Mutating a minibinder against an Entamoeba histolytica PX domain-containing protein

The target was a PX domain-containing protein from Entamoeba histolytica.

Target sequence: MNGILGFDIKVTQFTQIEKVDYYQIELFINGIKRKQILRRYNDLSKFNEELTNKFGNLIPSFPPATVYFIKPTQEQRMVDFQIYFSGICLHPEVCLSQELASFFDSNN

Starting binder sequence: MSKAKRQVIAVIPIMEKNLEEVLKDNPDLREEAKPILEAALKEAKSTTDDEELREIKDDLVAFWWDVNMKVLEAKREKQ

Computed backbone of the complex, before any changes:
């Protein structure tokens, strides 16, 4: 589902680099892919802290590192991150933020 | 007033505020961006066609993204 401003953030696959799971995150604006990045859990957690500090309750709940002391599978994390990013796309203030733009501007 | 028109009119002040913050150290880009945003707001207020309003919104969002990318590129060149 496209966001209100035509922003769409898709978590499309995972890969392992030096035994660390990375997730491919693709930014589409008006149906055109603008960016593709790779991020690990800790990168996403830091991004969430930035967004939550600025936007508070507009930001969806961030997936926890463990559920009942068990690390979620990569497949489950893709689903959880997709839900998270889809929630972000509902808010124009967040979509238009420098924090979102900077998050996608980083090198892979 | 249509849903599309309300959305476009609500988004423009958000873009104006972000543009002022983002472009404070980039006066050439700021002077380029302001008339484009003003023209889009004027057009959005004068049209009742939902397809035109969607196109205006899409163009504004794409423009705003391009401006952000230019600012971030300029920041990297300073570092």
């Amino acid at each position: 589902m496209n966001g209100i401003l035509g922003f769409d953030i898709k978590v499309t696959q995972f890969t392992q680099i030096e035994k660390v799971d990375y997730y491919q995150i693709e930014l589409f604006i008006n149906g055109i892919k603008r960016k593709q990045i790779l991020r690990r859990y800790n990168d996403l957690s830091k991004f969430n802290e930035e967004l939550t500090n600025k936007f508070g309750n507009l930001i969806p709940s961030f997936p926890p590192a463990t559920v009942y002391f068990i690390k979620p599978t990569q497949e489950q994390r893709m689903v959880d991150f997709q839900i998270y990013f889809s929630g972000i796309c509902l808010h124009p203030e967040v979509c238009l933020s420098q924090e979102l733009a900077s998050f996608f501007d980083s090198n892979n | 007033m249509s849903k599309a028109k309300r959305q476009v009119i609500a988004v423009i002040p958000i873009m104006e505020k972000n543009l002022e913050e983002v472009l404070k150290d980039n006066p050439d880009l700021r002077e380029e961006a302001k008339p484009i945003l003003e023209a889009a707001l004027k057009e959005a207020k004068s049209t009742t066609d939902d397809e035109e309003l969607r196109e205006i919104k899409d163009d504004l969002v794409a423009f705003w993204w391009d401006v952000n990318m230019k600012v971030l590129e300029a920041k990297r060149e300073k570092q």

All structures and binding outcomes described here were predicted by computation, and none was measured.

The first mutant changed W to M at position 65, and the predicted effect on binding was unfavorable. In the starting design, W65 on the binder's third helix lay across target residues L27, I29, R34, K35 and A101. Methionine kept only K35. A slim, flexible chain probably could not cover this broad, largely nonpolar patch as the ring had. The start remained the working design.

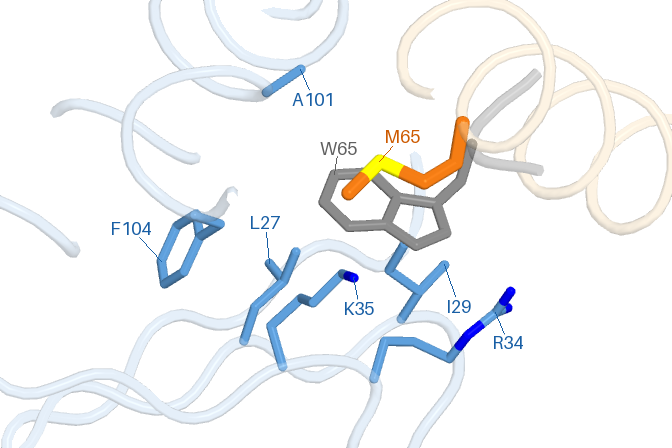
W to M at position 65 near target L27, I29, R34, K35 and A101, with the old side chain gray, the new one orange and target residues blue. Throughout, dashed lines are the polar contacts of just the one model drawn; the description keeps to bonds found in a majority of the models.

Following Q to N at position 7 and N to R at position 18, both on the first helix, predicted binding was about the same. N7 sat closer to target I4. N18 had only grazed target L96, whereas R18 reached F55, E93 and L96 and formed a salt bridge with E93. It also brought its positive charge near target K54, which may have offset the gain. Neither mutation was kept.

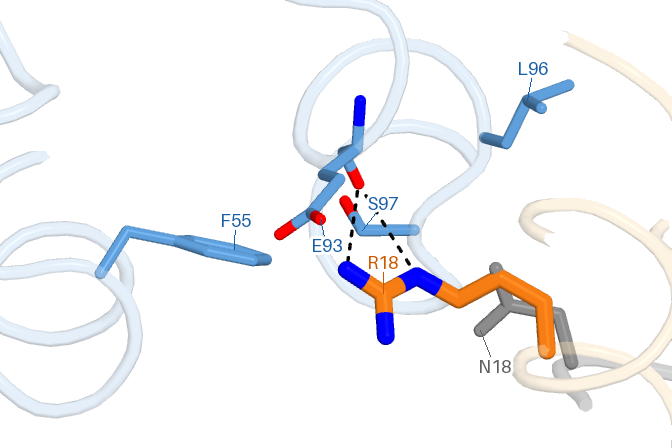
N to R at position 18, with target F55, E93, L96 and S97.

Carrying N to D at position 18 and N to F at position 68, the binder was expected to bind much like the working design. D18 remained marginal to target L96. F68 extended the asparagine's contact with target A101 to L96, S97 and Q98, but covering this partly polar surface brought the pair no evident advantage, and both were dropped.

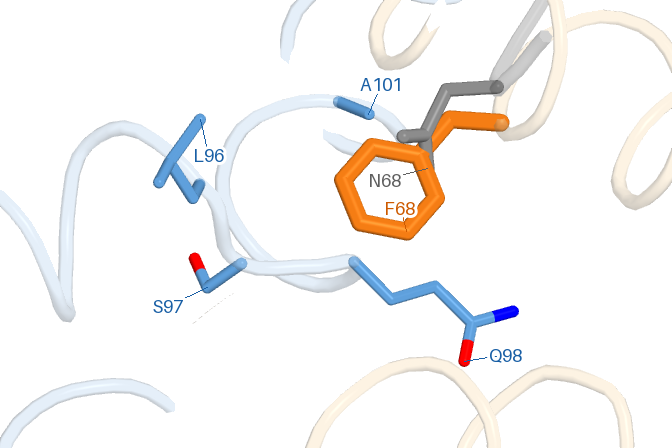
N to F at position 68, with target L96, S97, Q98 and A101.

For L to Q at position 72, the model indicated essentially unaltered binding. Leucine had rested against target A101, S102 and D105, and glutamine retained only S102. Binder W65 meanwhile lost target K35 but gained F7 and F104, which may have compensated. Leucine stayed.

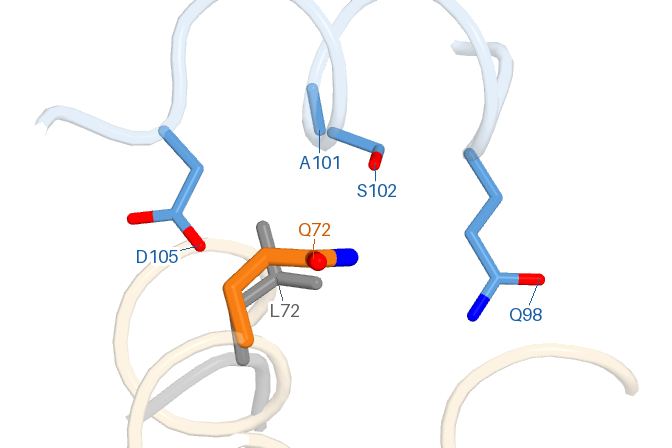
L to Q at position 72, with target Q98, A101, S102 and D105.

The next mutant combined A to L at position 10 with W to F at position 65, and the computed call was favorable. L10 reached target P92, where alanine had made no lasting contact. F65 held L27, I29, K35 and A101, most of the tryptophan's patch, and binder N68 gained a hydrogen bond to the target's L96 backbone. A new nonpolar contact alongside a retained aromatic ring plausibly explained the gain, though the shares could not be separated. This became the working design.

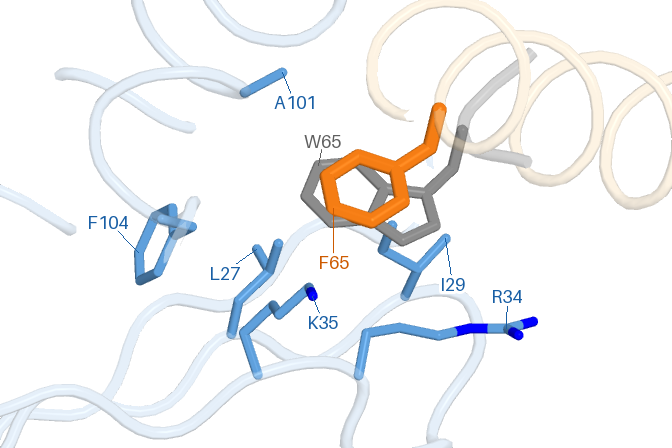
W to F at position 65, with target L27, I29, R34, K35, A101 and F104.

After V to T at position 71 and K to E at position 75, the complex showed little change in predicted binding. Both original residues had merely brushed target Q98. T71 still did, and E75 made no consistent contact. These positions seemed too peripheral for polarity or charge to matter much, and the pair was set aside.

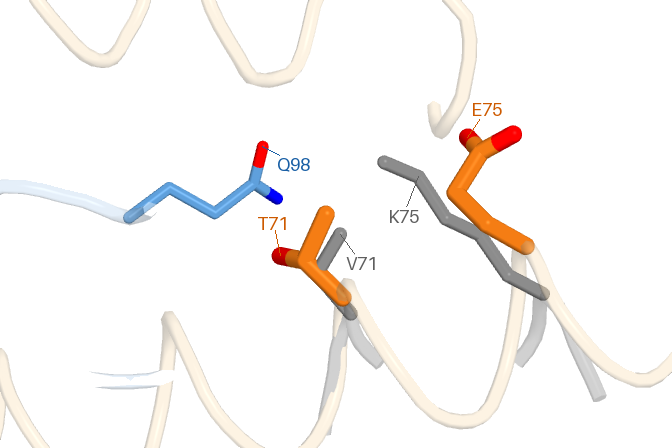
V to T at position 71 and K to E at position 75, with target Q98.

With V to F at position 61, the binder was predicted to be far weaker than the working design. Valine had fitted against target L5 and F7. The ring kept F7 but traded L5 for I29, while binder N68 lost its hydrogen bond to target L96 and binder L72 left target A101. The bulk probably disturbed the seating of the third helix. Valine was retained.

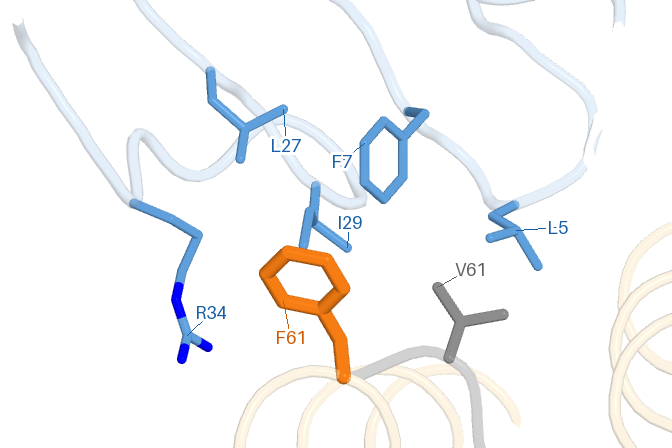
V to F at position 61, with target L5, F7, L27, I29 and R34.

The prediction for E to D at position 20 was improved binding. Neither side chain on this part of the first helix made steady contact with the target, and the only interface change was the loss of the hydrogen bond from binder N68 to target L96. The contacts did not explain the gain, but D20 entered the working design.

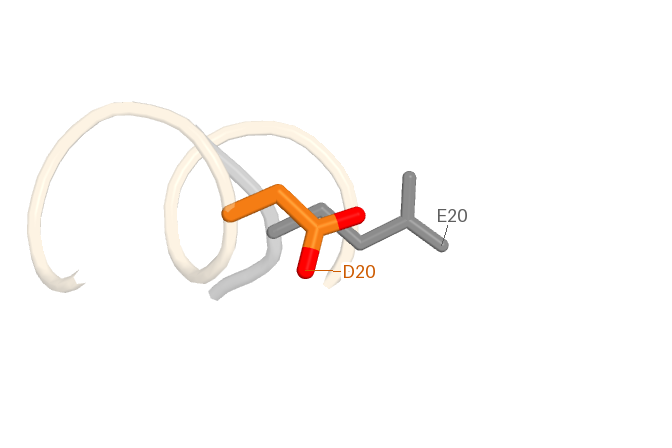
E to D at position 20, with no target residue close enough to draw.

Changing R to S at position 76 was predicted to be unfavorable. Near the end of the third helix, arginine had formed a salt bridge with target D105. Serine, short and uncharged, only skimmed target N107, and binder N68 also lost touch with target Q98. The missing charge pair was the likely cost, and arginine stayed.

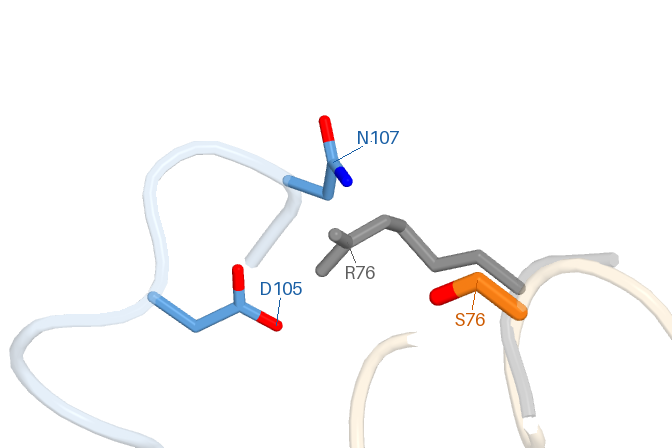
R to S at position 76, with target D105 and N107.

Following V to A at position 11 and D to N at position 58, the complex showed improved binding in the model. V11 had touched target L5 and L96, while A11 touched only L5. N58 preserved the aspartate's contact and backbone hydrogen bond with target N30. A smaller side chain may have eased the first helix's fit, or removing a charge may have helped, but the contacts did not settle it. Both mutations joined the working design.

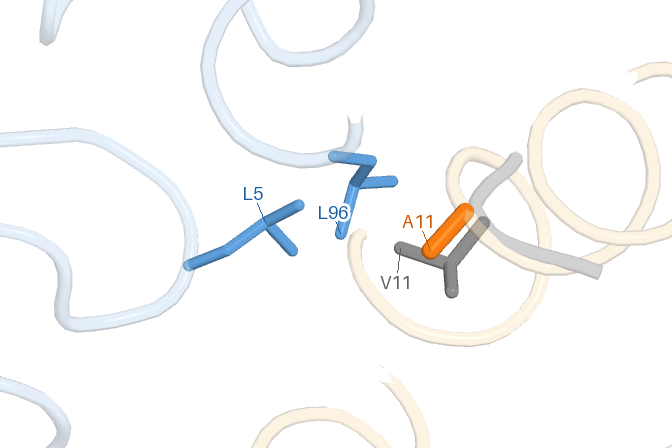
V to A at position 11, with target L5 and L96.

Carrying A to V at position 11 and R to Q at position 76, the binder was expected to be much weaker. V11 regained target L96, while binder Q7 lost target L5. Q76 hydrogen-bonded to target D105 and N107 but could not form the salt bridge. This agreed with the serine result in suggesting that the charge mattered, although the return to valine may have contributed. Neither was kept.

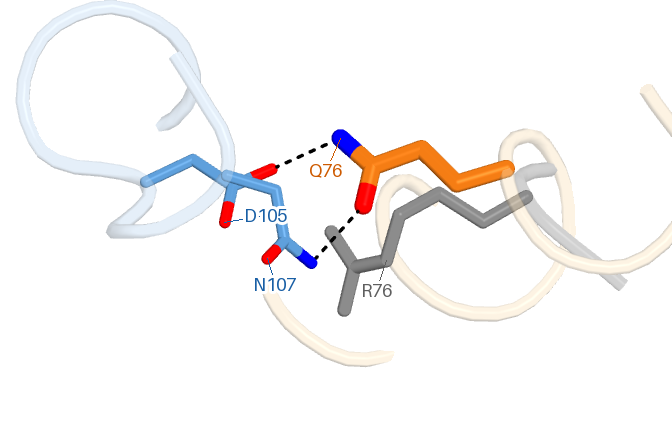
R to Q at position 76, with target D105 and N107.

For W to D at position 64 with F to M at position 65, the model indicated severely impaired binding. D64 still touched target L96 but lost the tryptophan's hydrogen bond to its backbone, and placed a charge beside a nonpolar side chain. M65 kept only A101 of the patch that phenylalanine had covered. Binder Q7 and A11 also came away from target L5, and L10 from P92. Removing both rings probably loosened the wider interface, and the mutant was discarded.

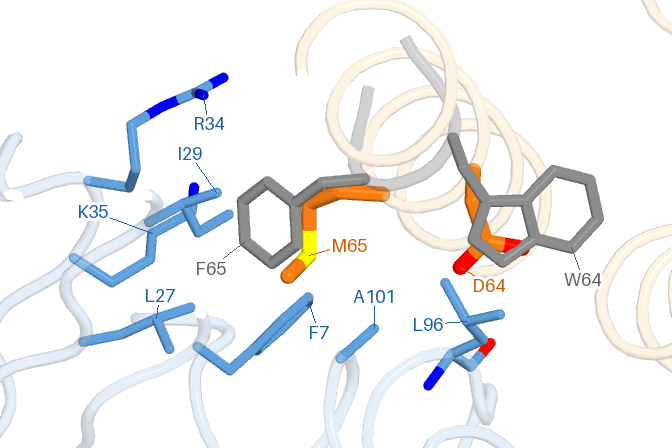
W to D at position 64 and F to M at position 65, with target F7, L27, I29, R34, K35, L96 and A101.

V to L at position 71 was evaluated with L to R at position 72, and the predicted effect was unfavorable. Position 71 stayed at the fringe of target Q98. R72 made a salt bridge with target D105 but gave up leucine's contacts with Q98 and A101. Since binder R76 already paired with D105, the added charge may have been worth less than the lost packing. The working design stood.

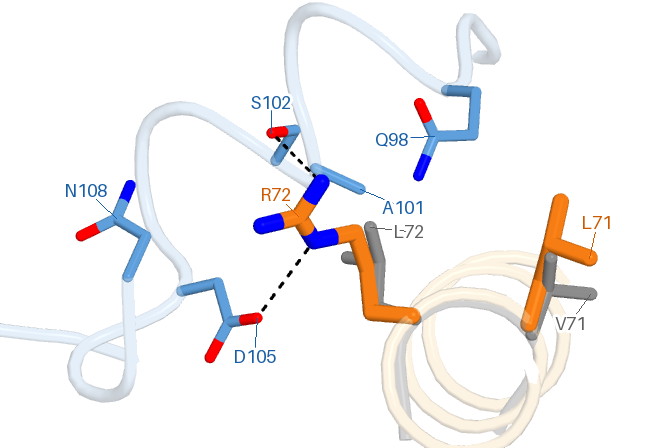
V to L at position 71 and L to R at position 72, with target Q98, A101, S102, D105 and N108.

After L to N at position 72 alone, predicted binding was impaired. Asparagine hydrogen-bonded to target Q98 and S102 but no longer lay against A101 or D105. Such bonds compete with water and apparently did not repay the loss of leucine's surface. The longer glutamine had been tolerated, in the starting design, so polarity alone was probably not the whole cause. L72 stayed.

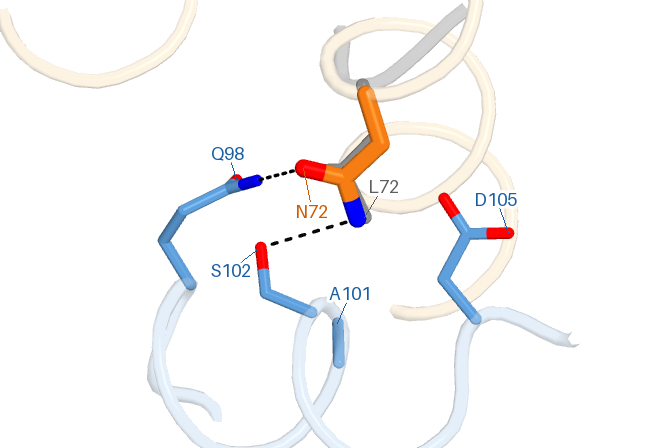
L to N at position 72, with target Q98, A101, S102 and D105.

With M to R at position 15, the binder was predicted to bind far more weakly. Methionine had lain against target L96, whereas arginine found no stable partner. The first helix appeared to shift: binder Q7, L10 and A11 lost their contacts, while I12 and P13 met target L5 and L96, respectively. The nonpolar site probably could not accommodate a charge, and methionine was retained.

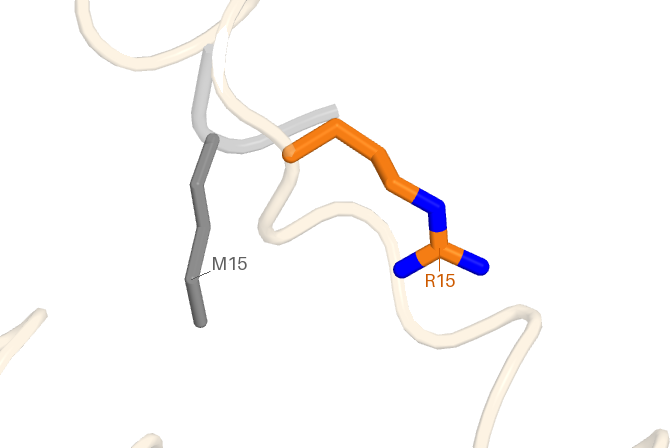
M to R at position 15, with the old binder laid onto the new pose and no target residue close enough to draw.

The model's verdict on I to F at position 14 with F to L at position 65 was greatly impaired binding. F14 kept target E93 and L96 but lost P92. L65 held I29 and A101 while releasing L27, R34 and K35, and the salt bridge from binder D66 to target R34 disappeared. Like methionine, leucine seemed a poor substitute for a ring at 65, though F14 may have shared the blame. Both were dropped.

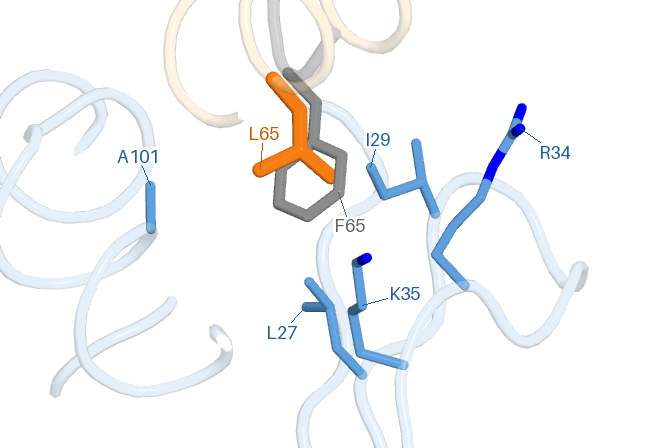
F to L at position 65, with target L27, I29, R34, K35 and A101.

The change of K to N at position 57 was computed to be strongly unfavorable. Lysine had leaned on target L5, presumably through its long hydrocarbon stem. The shorter asparagine only grazed L5, I29 and N30. Binder A11 also lost L5, I14 lost target E93, and N58 lost its backbone hydrogen bond to target N30, suggesting that lysine helped seat both helices. It was retained.

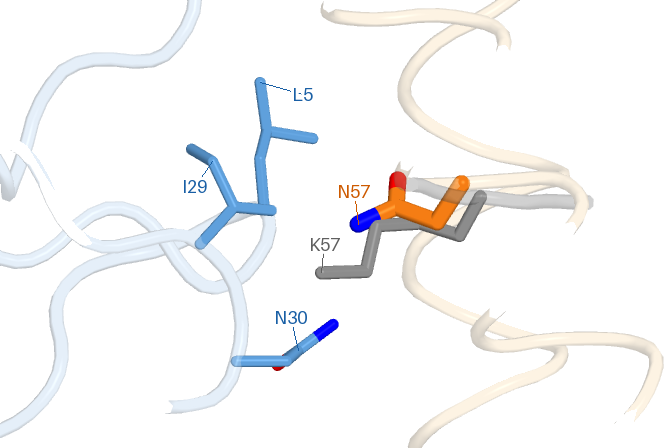
K to N at position 57, with target L5, I29 and N30 and the old binder laid onto the new pose.

Following I to V at position 36, the complex showed improved predicted binding. This position on the second helix had no steady target contact with either residue. Binder N68 regained its hydrogen bond to the target's L96 backbone, perhaps through a small adjustment among the helices, but the contacts gave no direct explanation. V36 was carried into the working design.

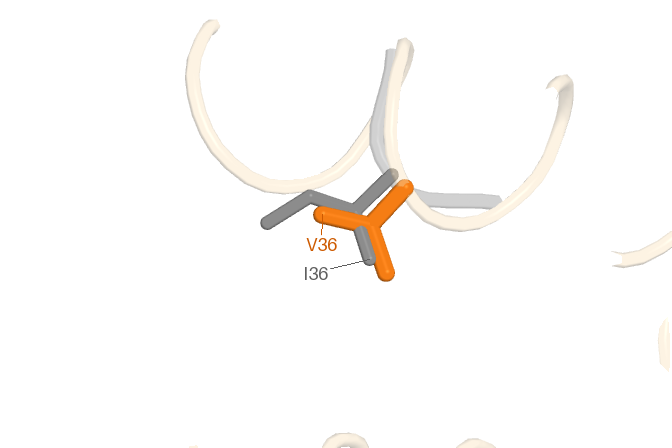
I to V at position 36, with no target residue close enough to draw.

Carrying E to R at position 43 and L to N at position 72, the binder was expected to be weaker. Position 43, on the second helix, stayed clear of the target. N72 again exchanged leucine's broader contact for hydrogen bonds to target Q98 and S102, while binder N68 lost its bonds to target L96 and Q98, and V61 left target L5. Asparagine had already done poorly alone and was the likelier cause. Neither was kept.

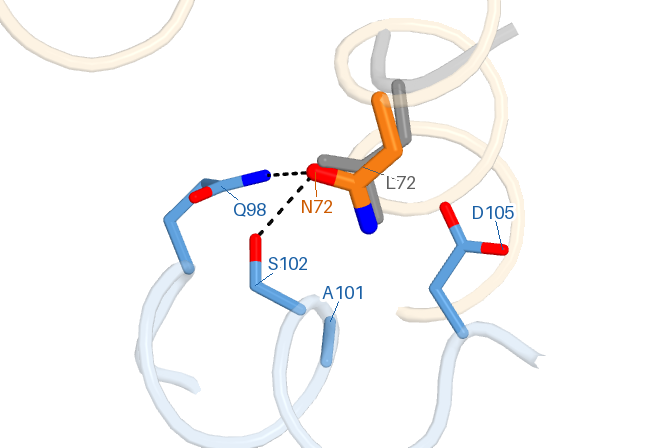
L to N at position 72, with target Q98, A101, S102 and D105.

The best design overall was therefore the one completed by I to V at position 36. It carried L10, A11, D20, V36, N58 and F65, and was predicted to bind far better than the start, with a confidently modelled interface.

Final binder sequence: MSKAKRQVILAIPIMEKNLDEVLKDNPDLREEAKPVLEAALKEAKSTTDDEELREIKNDLVAFWFDVNMKVLEAKREKQ

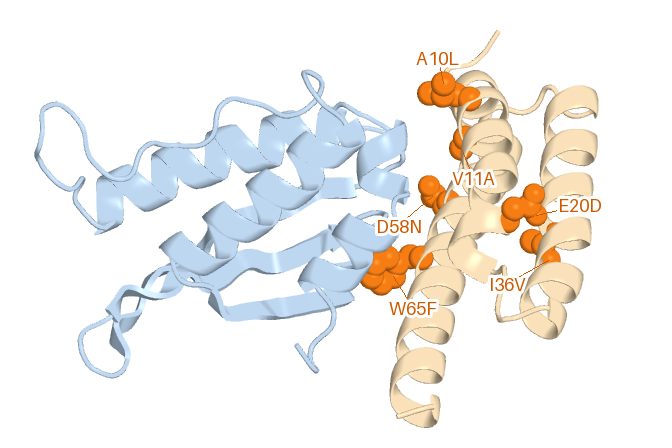
The final complex, with the target pale blue, the binder pale orange and side chains that differ from the start as orange spheres.

The predictions favor a binder that covers this target's nonpolar surfaces with closely sized side chains from its first and third helices. Position 65 did best with an aromatic ring over target L27, I29, R34, K35 and A101, and every mutant with methionine or leucine there fared worse. Around target L5, they favor compact V61 and the long stem of K57. Around target P92 and L96, they favor nonpolar L10, I14, M15 and W64, although only M15 was tested by itself. A11 and N58 were favored as a pair, and D20 and V36 helped for reasons the contacts left unclear.

At the far end of the third helix, the predictions favor R76 paired with target D105, and leucine at 72, where glutamine was tolerated early on but asparagine was not. Changes at binder positions 7, 18, 68, 71 and 75 appeared in mutants with little net effect. The main things to avoid are a bulky ring at 61, a charge at 15, a short polar residue at 57, and loss of the ring at 65 or the positive charge at 76. New hydrogen bonds or salt bridges did not improve predicted binding when they came at the expense of existing packing.